Substitutions in a minibinder against ribosomal protein uL13

The target is bacterial uL13, a protein of the large ribosomal subunit. The site spans several helices and their adjoining loops, mixing nonpolar side chains with lysines and arginines. The binder is a helical minibinder of 88 residues. All structures and binding outcomes described here are computed, not measured.

Target sequence: MSTFTAKNETVQRDWYLVDAEGKTLGRLATELARRLRGKHKPVYTPHVDTGDYLVVINAEKIAVTGKKLQDKMYHRFTGYIGNLKTESLAQALERHPERVIEIAVKGMLPKGPLGRQMYRKLKVYAGTEHPHAAQQPQVLDI

Starting binder sequence: MSYSEMLLEIIENMKDFFKDEPENGEEFAGYLDKLMEAVRKAKDTKKSLSLAINRWTDKVLKENPDSEDMRLKAVAMNVLLNEMLMAA

Here is the predicted structure of the unmutated complex.
């Protein structure tokens, strides 16, 4: 089996539109990172950024599924009665929805300059408006 | 890959990104070092690891009551790690 190796100057990078509404943070961050890394492409090469640009919309509408699970587990393990972390997530999504997704994606990208290059292709927006119409991002159903 | 190894990889990637952030980057990287230590000491089970993550989160929130940025970082980390752990 021959090994395919991509070169930076020959990598074609497309633009995709991802709707965050209804997605949980971990699932969304995982798929965003996979696409930013280019792992979905046959030309994937670990030391070359083969990934695409991702425009994420509706960040403010991300699902709060972890809230219910976290409350249940936190109660059982600590004996602590409360939902402070759940309340803080709701507050974070209300005030800083883009940042929450951005932080999560950072944990899923590789270290060093390569990971920072991949991260720069992520564009996150709270609502439906974004400035990338000229790029005609293709809707990505994940 | 074990649950612990999966979590440590995410935490190390996160530390690398945050260490150079101008707002709280170095301080948060220090908290992530403490989290890695706690994860290494915990039993490699979803229950023990989730407990370690949650205790770490409570510590960051308690020690940084007036820092919206530190609280945001800690909560986002908590949710991500627990969701990855439960899905594993």
């Amino acid at each position: 089996m021959s090994t395919f190796t991509a070169k930076n100057e020959t990598v074609q990078r497309d633009w995709y539109l991802v709707d965050a509404e209804g997605k949980t943070l971990g699932r969304l961050a995982t798929e965003l990172a996979r696409r930013l890394r280019g792992k979905h492409k046959p030309v994937y090469t670990p030391h070359v950024d083969t990934g695409d640009y991702l425009v994420v919309i509706n960040a403010e509408k991300i699902a709060v599924t972890g809230k219910k699970l976290q409350d249940k587990m936190y109660h059982r393990f600590t004996g602590y009665i409360g939902n402070l972390k759940t309340e803080s997530l709701a507050q974070a999504l209300e005030r800083h929805p883009e940042r929450v997704i951005e932080i999560a994606v950072k944990g899923m990208l590789p270290k060093g300059p390569l990971g920072r290059q991949m991260y720069r292709k992520l564009k996150v927006y709270a609502g439906t408006e974004h400035p990338h119409a000229a790029q005609q991002p293709q809707v990505l159903d994940i | 890959m074990s649950y612990s190894e999966m979590l440590l990889e995410i935490i190390e990637n996160m530390k690398d990104f945050f260490k150079d952030e101008p707002e709280n980057g170095e301080e948060f990287a220090g908290y992530l070092d403490k989290l890695m230590e706690a994860v290494r000491k915990a039993k490699d089970t979803k229950k023990s690891l989730s407990l370690a993550i949650n205790r770490w989160t409570d510590k960051v929130l308690k020690e940084n009551p007036d820092s919206e940025d530190m609280r945001l970082k800690a909560v986002a980390m908590n949710v991500l790690l627990n969701e990855m752990l439960m899905a594993a």

Each trial makes one substitution in the parent, meaning the best design so far, and is compared with it.

Trial 1 is L51K, in binder helix 3, where Leu51 rests against the target's Phe77. Predicted binding is weaker. Lys51 finds no lasting partner, so the likely cost is a nonpolar contact given up with nothing in return.

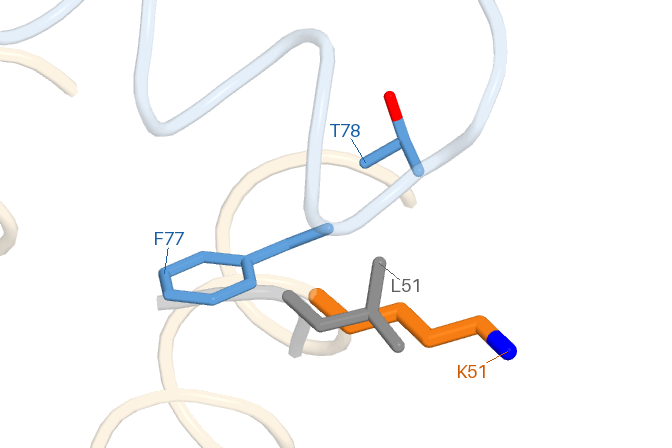
L51K beside target Phe77 and Thr78, with the old side chain gray, the new one orange and target residues blue. The close-ups each come from a single predicted structure, whose polar contacts are dashed; only those that persist from model to model count as bonds in the text.

Trial 2, F18P, replaces a binder loop residue that lies against target Ile103. The substitution is predicted to stabilize the complex and is carried forward. Pro18 has no persistent target contact in this model, but binder Asp20, Glu21 and Leu61 gain packing against target Arg116, Lys106 and Leu84, respectively. Binder Asp16 loses a backbone hydrogen bond to target Arg116. Proline restricts the backbone and may favor a loop shape that seats its neighbors better.

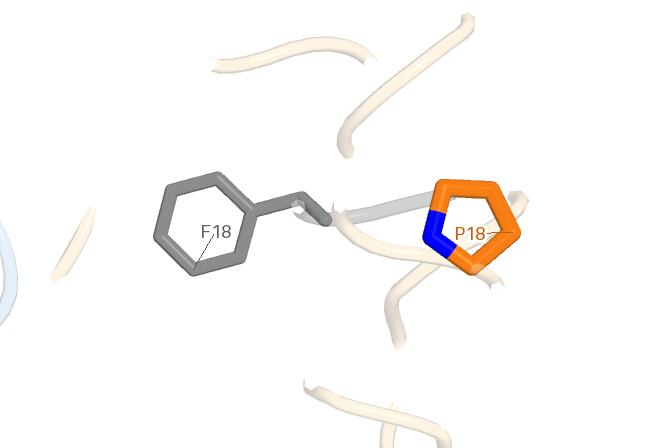
F18P, with the earlier binder laid onto the new pose and no target residue near enough to draw.

Trial 3 makes T57A in helix 3, where the threonine only grazes target Lys85. Predicted affinity is lower. Ala57 makes no steady contact, and nearby binder Leu61 comes away from target Lys85 and Ser88. The threonine may help position this stretch of helix.

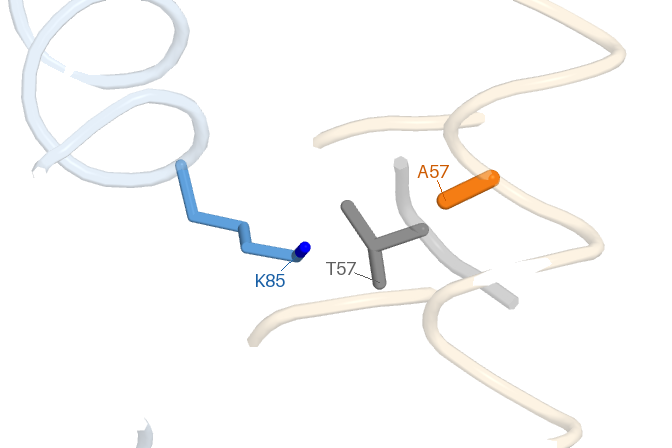
T57A shown with target Lys85.

Trial 4 is M14A, at a helix 1 methionine that meets target Ile103, Lys106 and Gly107. The variant is superior by the score and becomes the parent, now carrying F18P and M14A. Ala14 just brushes Lys106 and Gly107, while binder Met77 reaches Ile103 and binder Lys62 reaches target Leu84. Removing bulk plausibly lets other parts of the binder settle against the target.

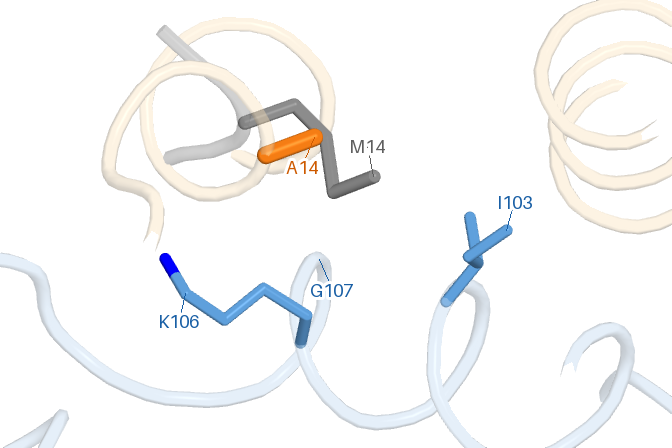
M14A with target Ile103, Lys106 and Gly107.

Trial 5 introduces L80E in helix 4, where the leucine sits on target Ala104. Predicted binding is far weaker, and no reliable bound arrangement emerges. In the parent this position faces a nonpolar patch, where a carboxylate would probably shed its water without finding a compensating partner.

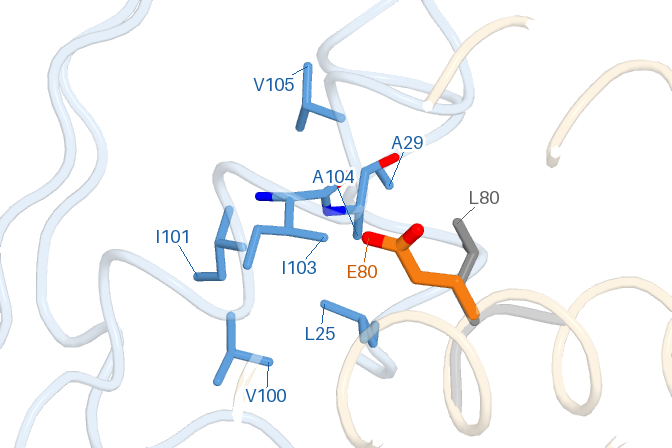
L80E laid onto the parent's pose, among target residues including Leu25, Val100, Ile103 and Ala104.

Trial 6, N54H, alters a helix 3 asparagine that hydrogen bonds to target Gln70 in the parent. It is predicted to destabilize the complex greatly. His54 lies against target Tyr74 instead, while binder Asp58 leaves target Ile81 and binder Leu61 leaves target Lys85 and Ser88. The ring seems to cost both the hydrogen bond and the seating of helix 3.

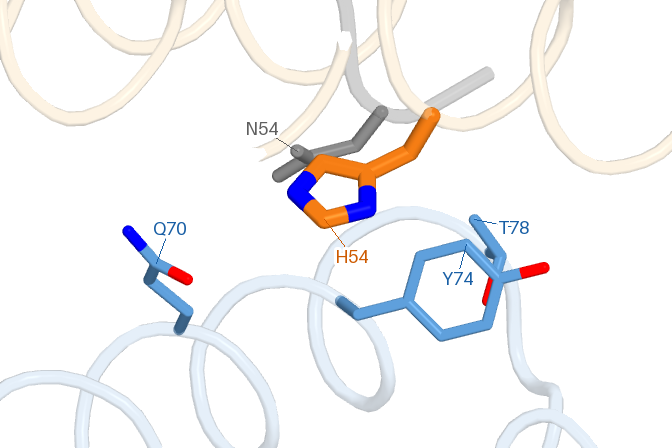
N54H near target Gln70, Tyr74 and Thr78.

Trial 7 is L61E, at the helix 3 leucine that spans target Leu84, Lys85 and Ser88. Predicted affinity is much lower. Glu61 and binder Asp58 both form salt bridges with Lys85, but the leucine's packing is gone, as are neighboring contacts with target Ile81 and Leu84. Ion pairs apparently cannot replace the nonpolar fit here.

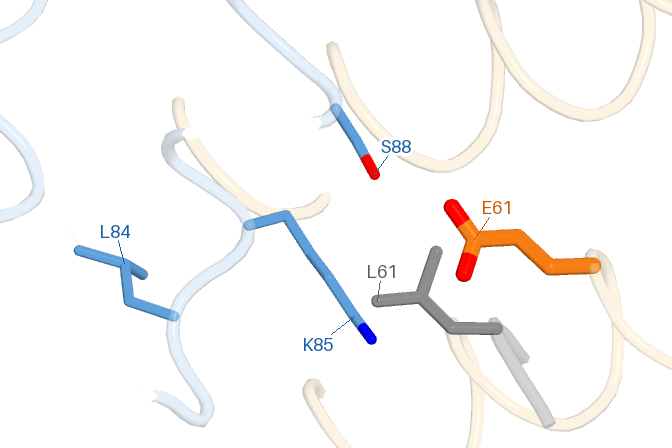
L61E with target Leu84, Lys85 and Ser88.

Trial 8 makes F17L in the loop after helix 1, where the phenylalanine lightly touches target Lys106 and Arg116. By the score, the variant is far inferior. Leu17 packs against Lys106, yet binder Asp58, Lys62 and Arg71 lose their respective contacts with target Ile81, Leu84 and Gln91. The local contacts do not explain so large an effect, though the ring may support the binder's own shape.

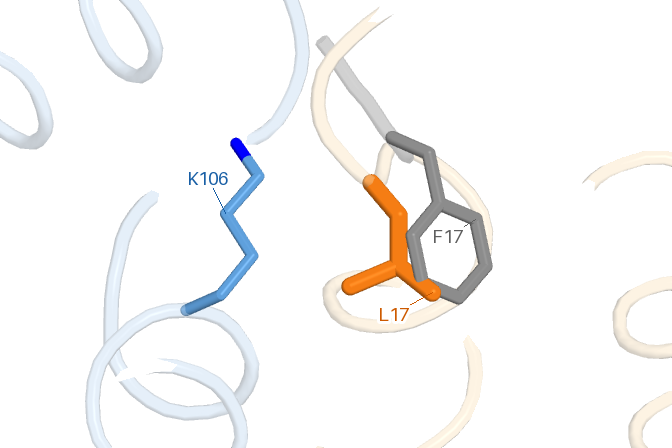
F17L next to target Lys106.

Trial 9, K62L, changes a helix 3 lysine that leans on target Leu84. Predicted binding is essentially unchanged, and the parent keeps its lysine. Leu62 touches the same residue, suggesting that the hydrocarbon portion of either side chain is enough.

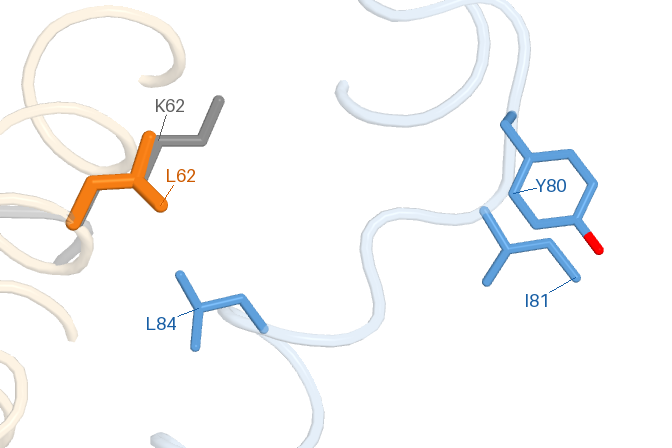
K62L beside target Tyr80, Ile81 and Leu84.

Trial 10 is N54Q, which lengthens by one methylene the side chain that hydrogen bonds to target Gln70. Predicted affinity falls sharply. Gln54 meets target Ile81 instead, and binder Asp58 and Leu61 lose the same contacts as with histidine. Since the amide is retained, the two variants together suggest that asparagine's short reach matters.

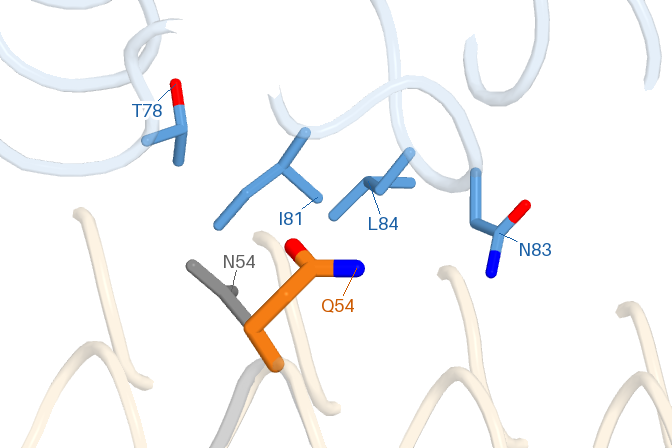
N54Q, with the parent laid onto the new pose, near target Thr78, Ile81, Asn83 and Leu84.

Trial 11 places E9S in helix 1, where the glutamate makes only glancing contact with target Gly107. Much weaker binding is predicted. Ser9 has no regular partner, and binder Lys62 leaves target Leu84. These small shifts do not account for the result; losing a negative charge near a basic surface is one possible cause.

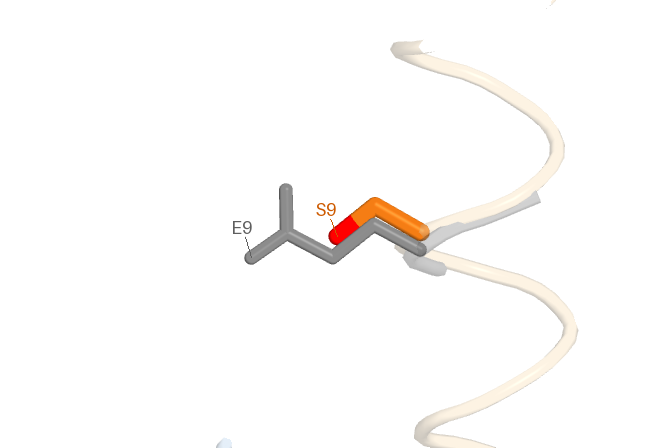
E9S, with no target residue within drawing range.

Trial 12, A14Q, revisits the alanine that skims target Lys106 and Gly107. The variant is markedly inferior by the score. Gln14 hydrogen bonds to the Gly107 backbone, but the contacts that binder Met77 and Lys62 gained with alanine disappear. Methionine and glutamine both rank below alanine, which points to a preference for small size.

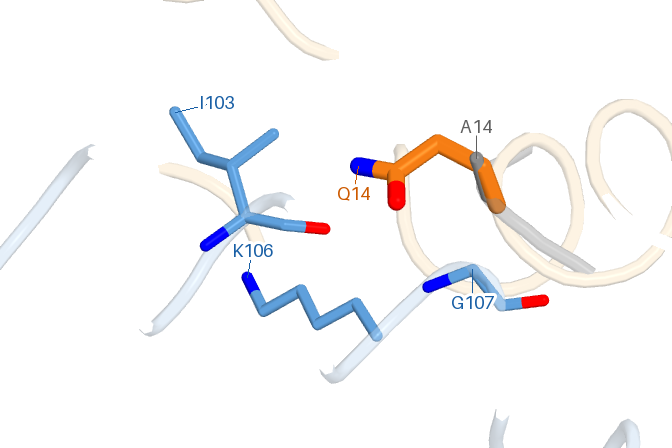
A14Q with target Ile103, Lys106 and Gly107.

Trial 13 is K73Y, at a helix 4 lysine that touches target Ile103 and lies near the like charge of target Arg99. The substitution is predicted to destabilize the complex. Tyr73 keeps the Ile103 contact and removes the apparent repulsion, so the contacts leave this outcome unexplained.

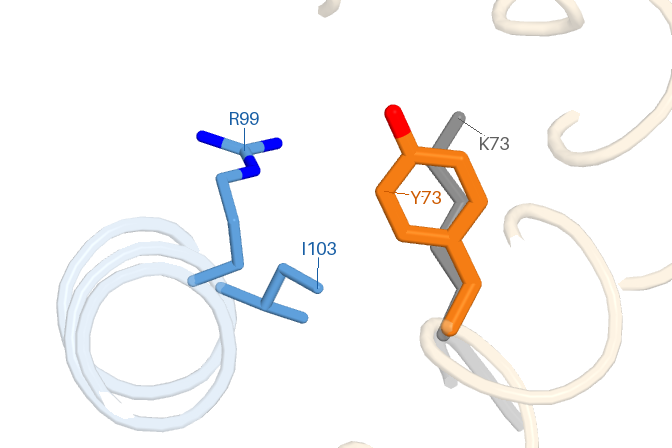
K73Y alongside target Arg99 and Ile103.

Trial 14 makes D16N in the binder loop. Asp16 forms salt bridges with target Lys106 and Arg116, lies against Lys111 and hydrogen bonds to the Gly112 backbone, while its own backbone bonds to Lys106. Predicted affinity is far lower. Asn16 retains only the Lys111 contact, and helix 3 loses some packing. The two side chains are nearly the same size, so charge is probably what secures this network.

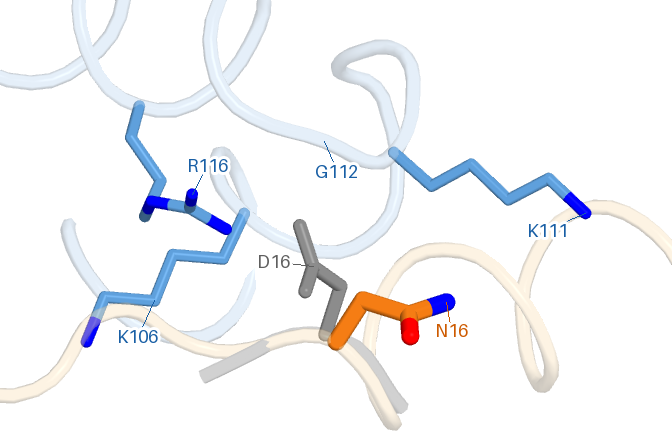
D16N among target Lys106, Lys111, Gly112 and Arg116.

Trial 15, E83L, replaces a helix 4 glutamate that touches target Leu25 and hydrogen bonds to the backbone of Leu25 and Gly26. Predicted binding is much weaker, and the binder cannot be placed with confidence. A carboxylate suits the free backbone NH groups at the start of a helix, and leucine would likely cover them without satisfying them.

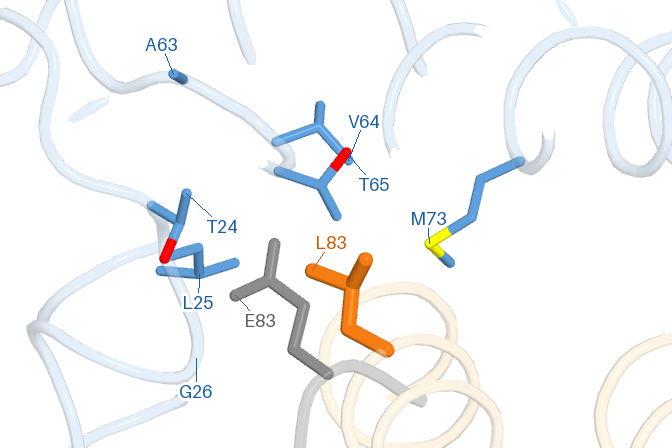
E83L with target residues including Thr24, Leu25, Gly26 and Val64.

Trial 16 is M77W, at the helix 4 methionine resting on target Ile103. It is predicted to destabilize the complex severely. The bound pose is too uncertain to assign contacts, but a rigid indole may not fit where a flexible methionine does.

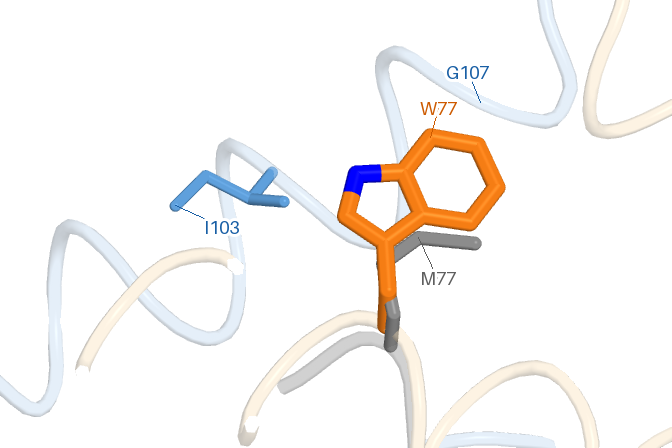
M77W near target Ile103 and Gly107.

The best design of the series is the parent from trial 4, carrying F18P and M14A. It is far superior to the start by the score, and its interface is confidently modelled, with binder Pro18 now resting on target Tyr119.

Final binder sequence: MSYSEMLLEIIENAKDFPKDEPENGEEFAGYLDKLMEAVRKAKDTKKSLSLAINRWTDKVLKENPDSEDMRLKAVAMNVLLNEMLMAA

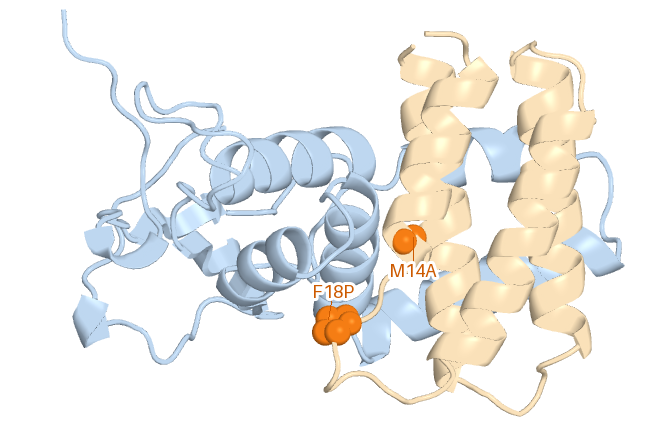
The whole final complex, with the target pale blue, the binder pale orange and the side chains of binder Pro18 and Ala14 as orange spheres.

Against this target, the predictions favor nonpolar packing along helices 3 and 4. Binder Leu80 faces target Ala104, and binder Leu61 covers target Leu84, Lys85 and Ser88; glutamate is strongly disfavored at both. Leucine is also preferred to lysine at binder position 51. Binder Leu72, Val75, Ala76, Val79 and Met84 extend the packing in the model, although none is varied here.

The favored polar anchors are specific in charge and length. Binder Asp16 pairs with target Lys106 and Arg116, binder Glu83 meets the target backbone at Leu25 and Gly26, and the short amide of binder Asn54 reaches target Gln70. Around helix 1 and its loop, the predictions prefer a small residue at binder position 14 and proline at 18. They also favor keeping binder Glu9, Phe17, Thr57 and Lys73, whose value is not obvious from their contacts, while position 62 accepts lysine or leucine. They argue against adding bulk at binder positions 14, 54 or 77, neutralizing the acidic anchors, or trading nonpolar packing for a salt bridge.